# Side-chain changes in a minibinder against cytochrome c

The target is cytochrome c from Pseudomonadota.

Target sequence: MKPLPPLLLILACLATPAGHARAFPDPGQKPAPGNEQPQVPLSQAGYRPEVNYQLQCAGCHLPQGQGAPANDVPNMIGFVGNFLRVPGGKEFLVRVPGVAQAALNDEQLAALLNWILRRDGIAGDSTPADAQPYSADDVAAIRHRMMDNIPGTRAGLIRAMRDQGIDINDGMPASTP

Starting binder sequence: MYYGSASVQQLYHMKRKGFSKKELIEFASYVTTNKLSVLSKLDNEDTDEKDSELKMKFISEDLELIKKEIKQFTYIINN

Co-folded model of the target and the binder:
């Protein structure tokens, strides 16, 4: 791995687009780049899901999914599949802005979410044994629907989990009763 | 409401929580270095010639996105 020079090399190798000067575009902004990618095998059209996890998620959730809950990045290990157990939770995972706006087409994003939700992976037994995987069509139908109150929506889903007796192990202080 | 990559959104959140400029730079640098490391490893994997052209295209597109992300990081850190 190269030291800090890669930042300088990347800046030198890429034209700086002078386009939008704003870091915070208006609500309802267009989908992230990559949503128009052709539907081909992942090895030919895009990266494997574990690579996409490292590119899109691991910066915040860290390589194994442990997050930084004290900094409002939830632990996903043995927890994230519980969203599939409550109404609205499957849709919520697609609508989280870091997920919805990832630079992946609908098929790649579905594959990434399914990879995170594998029972032999990050989500573990938190994913129901009978869970249905996301399809590209599921992602397409959902990912562009902006969420007006992300913390409130998440809190409602956590309450629904508690009402079913699910242990809330996302590490988040706001999730503690 | 603001949007961007997950890392841009997290950096903005950290700034609003009062993280120091040094801490913001450390997070932004970690994220950027990690992505470049992942792309470098991917670039070095053996790949059929046709798949190699598609891989190079996707790596180039991701480098463009990383450049935009660095500009957004820089804006958030300094403003």
């Amino acid at each position: 791995m190269k030291p800090l020079p890669p930042l300088l090399l990347i800046l030198a190798c890429l034209a700086t687009p002078a386009g939008h000067a704003r870091a915070f575009p208006d609500p309802g902004q267009k989908p992230a780049p990559g949503n128009e990618q052709p539907q081909v095998p992942l090895s030919q059209a895009g990266y494997r899901p574990e690579v996409n996890y490292q590119l899109q998620c691991a910066g915040c959730h860290l390589p194994q999914g442990q997050g930084a809950p004290a900094n409002d990045v939830p632990n996903m290990i043995g927890f994230v599949g519980n969203f599939l157990r409550v109404p609205g939770g499957k849709e919520f995972l697609v609508r989280v802005p870091g997920v919805a706006q990832a630079a992946l087409n609908d098929e790649q994003l579905a594959a990434l979410l399914n990879w995170i939700l594998r029972r032999d992976g990050i989500a573990g037994d938190s994913t129901p044994a009978d869970a249905q995987p996301y399809s590209a069509d599921d992602v397409a139908a959902i990912r562009h629907r902006m969420m007006d109150n992300i913390p409130g929506t998440r809190a409602g889903l956590i309450r629904a989990m508690r009402d079913q007796g699910i242990d809330i192990n996302d590490g988040m202080p706001a999730s503690t009763p | 409401m603001y949007y961007g990559s997950a890392s841009v959104q997290q950096l903005y959140h950290m700034k609003r929580k009062g993280f120091s400029k040094k801490e913001l730079i450390e997070f932004a640098s970690y994220v950027t270095t990690n992505k470049l490391s992942v792309l470098s490893k991917l670039d070095n994997e053996d790949t059929d010639e046709k798949d190699s052209e598609l891989k190079m295209k996707f790596i180039s597109e991701d480098l463009e996105l990383i450049k935009k992300e660095i500009k957004q990081f820089t804006y958030i850190i300094n403003n």

None of these binders has been made or assayed, so all structures and binding effects are predictions.

## 1. Tyr3Phe/Gln10Leu/Thr32Ile

In the starting binder, the first working design, loop residue Tyr3 lies against target Pro25 and Gln29. Gln10, in helix 1, touches target Cys60 and hydrogen-bonds to the Asn71 backbone, while Thr32, in helix 2, has no stable contact.

Predicted affinity falls, and the candidate is dropped. Phe3 only grazes target Gln101, and Ile32 stays unengaged. Leu10 keeps target Cys60 but loses the hydrogen bond, a plausible cost that this combination cannot isolate.

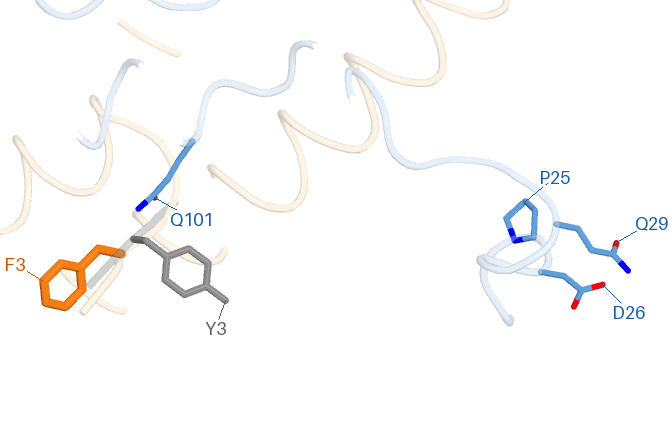
Tyr3Phe (old side chain gray, new orange) with target Pro25, Asp26, Gln29 and Gln101 (blue). Each close-up shows one of several predicted models, with close polar atoms joined by dashes; the text goes by what most predictions agree on, which may be fewer bonds.

## 2. Tyr3Phe/Phe58Tyr

Tyr3 again starts beside target Pro25 and Gln29. Phe58, in binder helix 3, rests against target Ala45 and Tyr47, and its backbone hydrogen-bonds to the latter.

Predicted binding is essentially unchanged, so the working design stands. Phe3 moves to target Pro31 and Pro38. Tyr58 keeps the old contacts, adds target Gln44 and Gly46, and bonds to the Ala45 backbone. Retaining both aromatic rings may explain the tolerance.

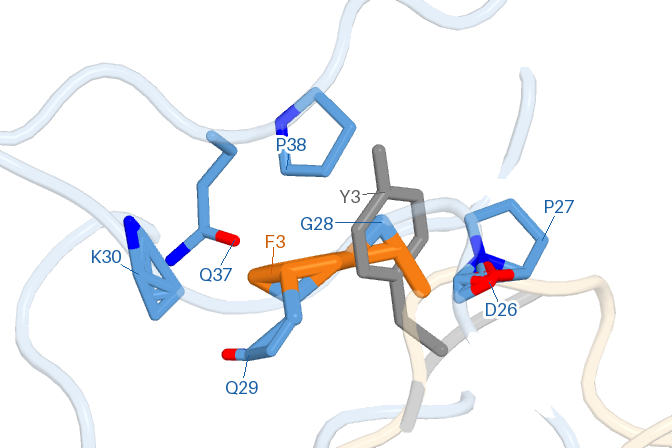
Tyr3Phe, with the old binder overlaid on the new pose, near target Asp26 to Lys30, Gln37 and Pro38.

## 3. Tyr3Arg

A flexible, charged side chain replaces the binder ring that meets target Pro25 and Gln29.

The change is predicted to be tolerated but is not kept. Arg3 merely brushes those residues and target Asp26, suggesting that the ring's packing contributes little.

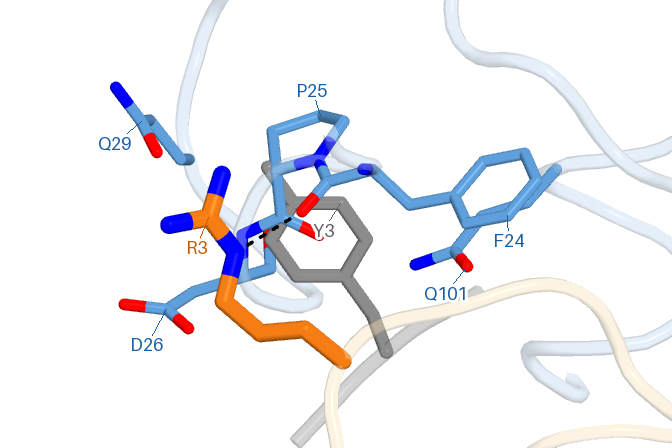
Tyr3Arg with target Phe24, Pro25, Asp26, Gln29 and Gln101.

## 4. Asp43Tyr/Ser52Tyr/Glu53Asp

Asp43 sits in binder helix 2, and Ser52 and Glu53 in helix 3. None touches the target consistently.

Computed binding goes up, and this candidate becomes the working design. The new residues form no lasting contacts either. The binder repositions, its Tyr2 leaving target Phe24 for Pro97, Gln101 and Met146. The effect may be indirect; the contacts do not identify a responsible change.

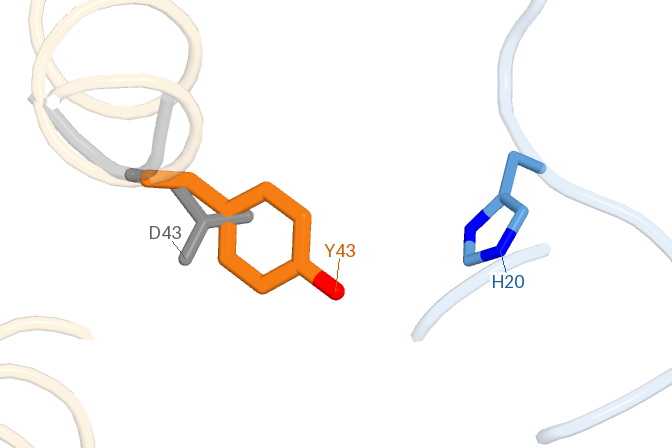
Asp43Tyr, with the old binder overlaid on the new pose, and target His20.

## 5. Ala6Thr/Leu54Lys

Binder Ala6, in helix 1, fits against target Gly98. Leu54, in helix 3, skims target Leu42.

The predicted effect is negative, and both changes are discarded. Thr6 meets target Pro97 and Gln101 instead, binder Tyr2 loses those same partners, and Lys54 has no regular contact. Branched threonine may be too bulky for the close approach that alanine allows.

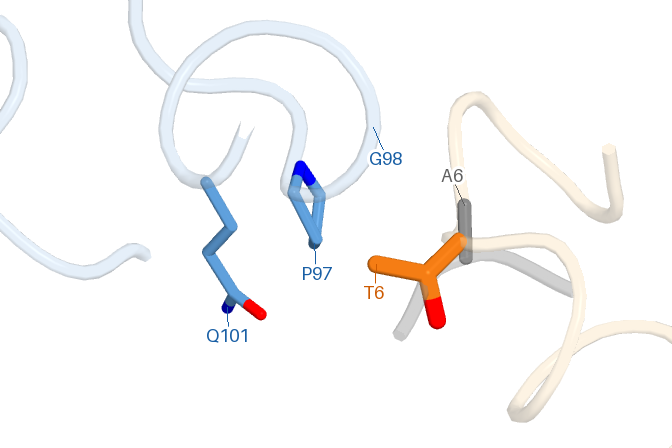
Ala6Thr with target Pro97, Gly98 and Gln101.

## 6. Leu54Met/Phe58His

Binder Leu54 lightly touches target Leu42. Binder Phe58 now covers target Gly46 and Tyr47, with its backbone bonded to Tyr47.

Predicted binding is reduced, so neither change carries forward. Met54 finds no stable partner, and His58 slips to target Gln44 and Ala45, losing the backbone bond. The smaller, more polar ring probably seats this segment less well than phenylalanine or tyrosine.

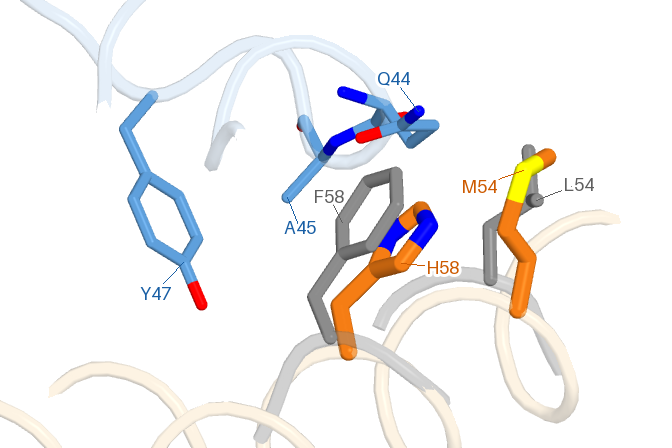
Phe58His and Leu54Met, with the old binder overlaid on the new pose, near target Gln44, Ala45 and Tyr47.

## 7. Ala6Gln/Tyr43Glu/Leu63Ala

Binder Ala6 contacts target Gly98, whereas binder Tyr43 and Leu63 (helix 3) have no persistent target partners.

Computed binding goes down, and the candidate is set aside. Gln6 gains a hydrogen bond to the target Gly98 backbone, but binder Tyr2 loses its packing against target Pro97, Gln101 and Met146. Extra bulk at position 6 is again a suspect, although shortening Leu63 could also loosen the binder's fold.

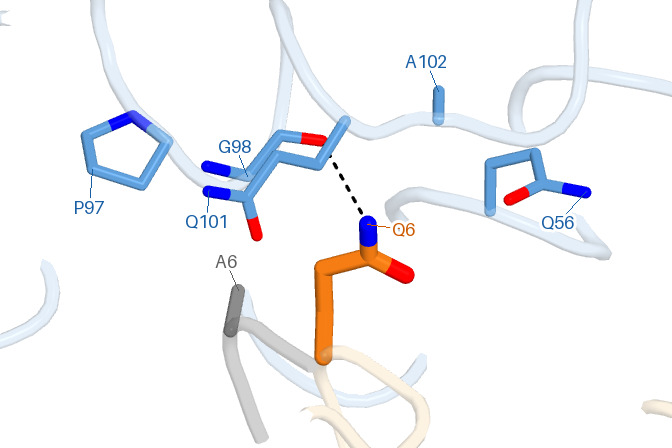
Ala6Gln with target Gln56, Pro97, Gly98, Gln101 and Ala102.

## 8. Gln10Phe

Binder Gln10 sits against target Cys60 and Val73 and hydrogen-bonds to the Asn71 backbone.

Predicted affinity falls sharply, so glutamine stays. Phe10 keeps both packing partners but cannot supply the hydrogen bond, and binder Tyr2 loses contacts as the pose moves. Leucine lost the same bond in candidate 1, suggesting that the site needs the polar amide.

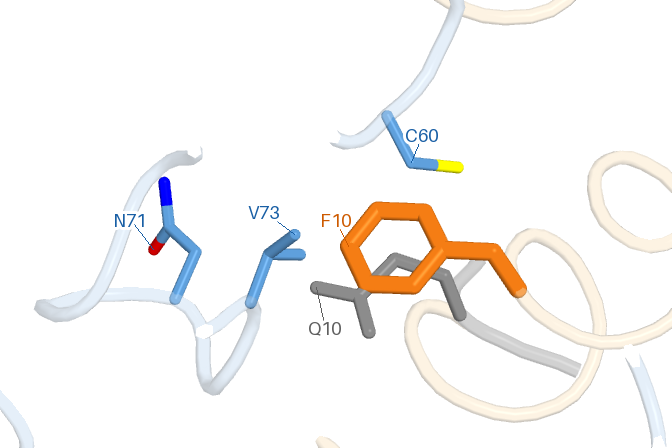
Gln10Phe with target Cys60, Asn71 and Val73.

## 9. Lys17Tyr/Leu54Met

Lys17, in binder helix 1, forms a salt bridge with target Asp72 and bonds to the Ala70 backbone. Binder Leu54 grazes target Leu42.

The pair is predicted to be very damaging and is rejected. Met54 settles against target Leu42, but Tyr17 loses both polar interactions and hardly reaches Asp72. Removing the positive charge opposite this aspartate is the likelier cause.

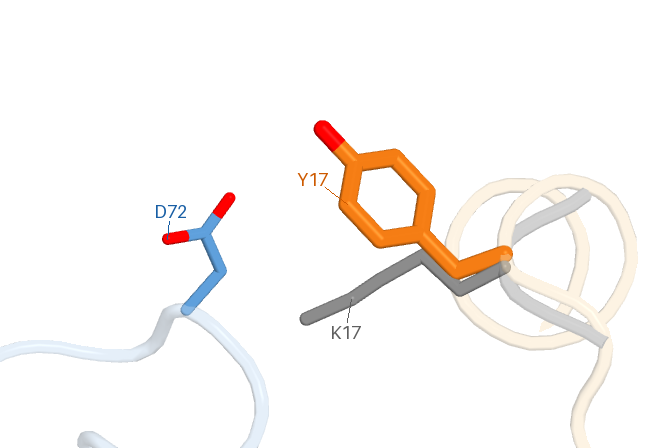
Lys17Tyr, with the old binder overlaid on the new pose, and target Asp72.

## 10. Ser7Tyr

Ser7, in binder helix 1, makes only glancing contact with target Cys60.

Predicted affinity rises, and Tyr7 joins the working design. It lies along target Leu55, Gln56, Cys57, Gly59 and Cys60, with backbone hydrogen-bond partners from Leu55 to Gly59, probably not all at once. Tyrosine appears to fill space that serine leaves empty while bringing a hydroxyl to the target's main chain.

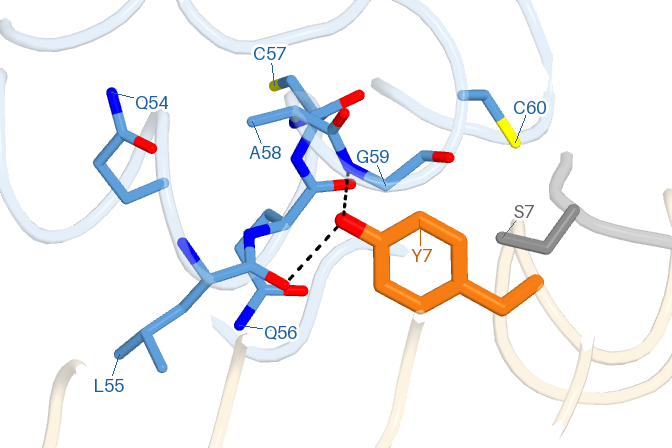
Ser7Tyr with target Gln54 to Cys60.

## 11. Phe19Lys/Asn34Leu

Binder loop residue Phe19 leans on target Asn71. Asn34, in binder helix 2, hydrogen-bonds to the target Gln54 backbone.

Predicted binding is improved, and both changes are kept. Lys19 hydrogen-bonds to target Asn71, Leu34 rests on target Ala58, and binder Thr32 now reaches target Ile10. Either the polar pairing or the nonpolar one could account for the gain.

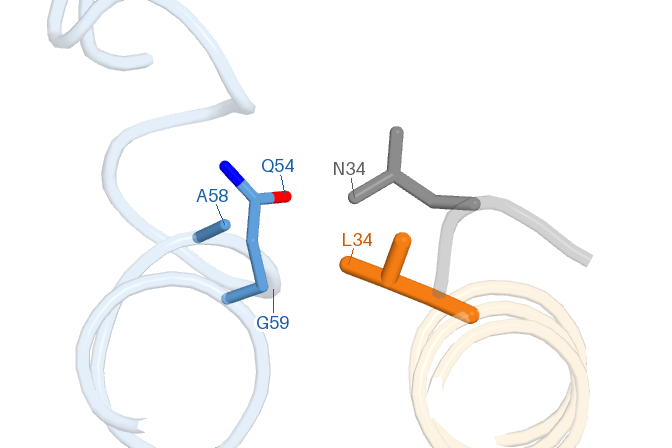
Asn34Leu with target Gln54, Ala58 and Gly59.

## 12. Leu36Ile

Leu36, in binder helix 2, contacts target Leu14.

The predicted effect is neutral, and leucine remains. Ile36 only skims target Ile10, which binder Thr32 no longer engages. This hydrophobic patch therefore seems to contribute little.

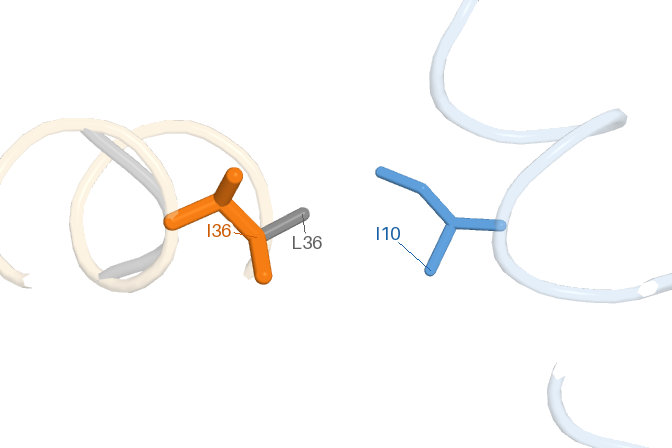
Leu36Ile, with the old binder overlaid on the new pose, and target Ile10.

## 13. Tyr7Arg/Gln9Asp/Leu42Phe

Binder Tyr7 packs and hydrogen-bonds along target Leu55 to Cys60, and nearby Gln9 brushes target Gln101. Binder Leu42, in helix 2, meets target Tyr47.

Computed binding goes down, leaving the working design as it is. Arg7 retains only a bond to the target Gln56 backbone. Asp9 remains marginal, Phe42 adds target Leu42, and binder Ile59 loses its backbone bond to target Tyr47. Losing the Tyr7 ring is a likely cause, though it is not isolated here.

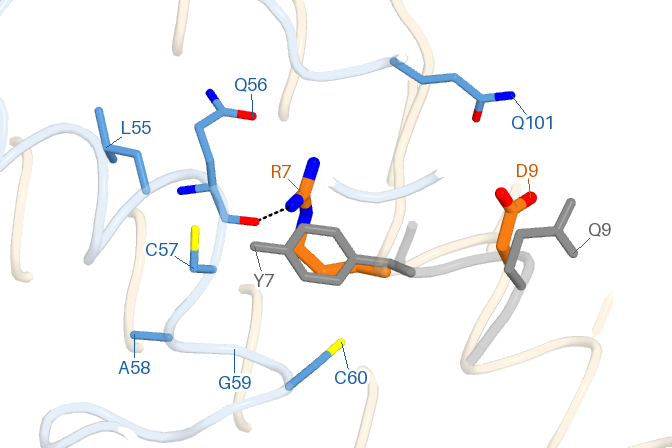
Tyr7Arg and Gln9Asp with target Leu55 to Cys60 and Gln101.

## 14. Lys35Gln/Tyr43Arg

In binder helix 2, Lys35 lies against target Leu55, while Tyr43 has no consistent partner.

Predicted affinity holds about level, and neither change is adopted. Gln35 touches target Leu55 only faintly and Arg43 stays unengaged, suggesting that neither old side chain is essential.

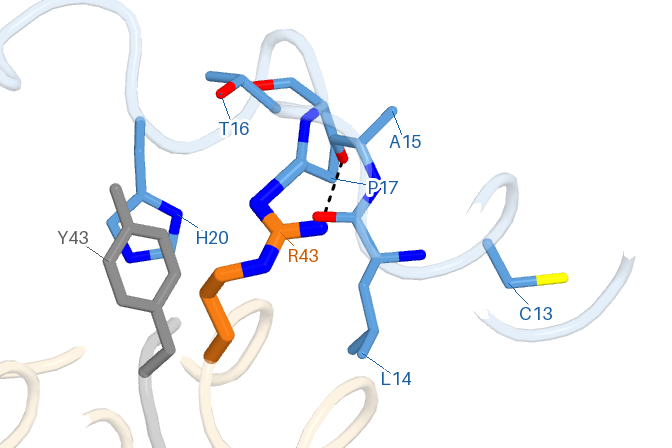
Tyr43Arg with target Cys13 to Pro17 and His20.

## 15. Leu54Met

Binder Leu54 now just reaches target Ser43 and Gln44.

Computed binding stays about the same, so leucine is retained. Met54 has no stable contact. Its neutrality alone, albeit in a later background, points to Phe58His and Lys17Tyr as the costly changes in candidates 6 and 9.

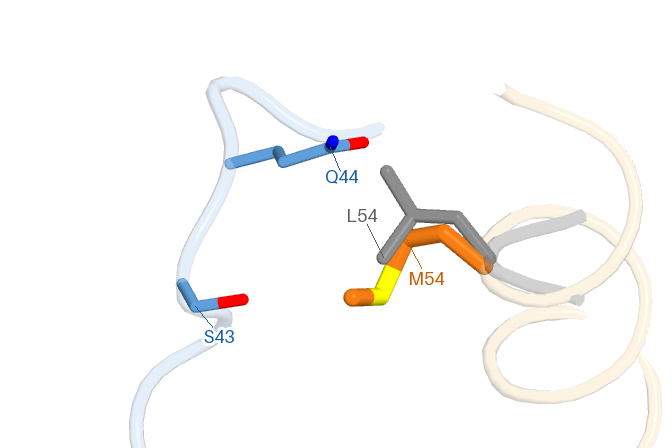
Leu54Met, with the old binder overlaid on the new pose, near target Ser43 and Gln44.

## The resulting design

Candidate 11 is the best overall, with predicted binding far above that of the start. It carries Ser7Tyr/Phe19Lys/Asn34Leu/Asp43Tyr/Ser52Tyr/Glu53Asp.

Final sequence: MYYGSAYVQQLYHMKRKGKSKKELIEFASYVTTLKLSVLSKLYNEDTDEKDYDLKMKFISEDLELIKKEIKQFTYIINN

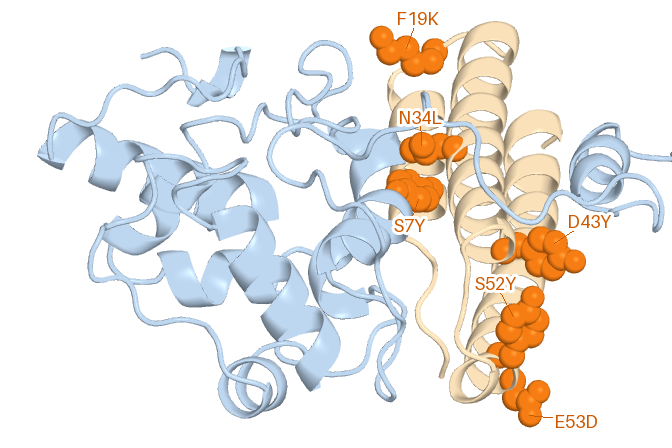
The final complex, with the target pale blue, the binder pale orange and side chains that differ from the start as orange spheres.

## What this target wants from a binder

In binder helix 1, the predictions favor small Ala6 against target Gly98, Tyr7 along target Leu55 to Cys60, and Gln10 bonded to the target Asn71 backbone. They also favor lysine over tyrosine at position 17, although its salt bridge is absent from the final model.

Elsewhere they favor phenylalanine or tyrosine at binder position 58 beside target Tyr47, which binder Leu42, Ile59 and Asp62 also hold. Binder Lys19 and Leu34 are supported as a pair, and Tyr43, Tyr52 and Asp53 only as a group. Binder positions 3, 35, 36, 43 and 54 accept some variation.

The predictions argue against enlarging binder Ala6, making position 10 hydrophobic, removing the charge at 17, or placing arginine at 7 or histidine at 58. Of these, only the warning at position 10 rests on a change tested alone.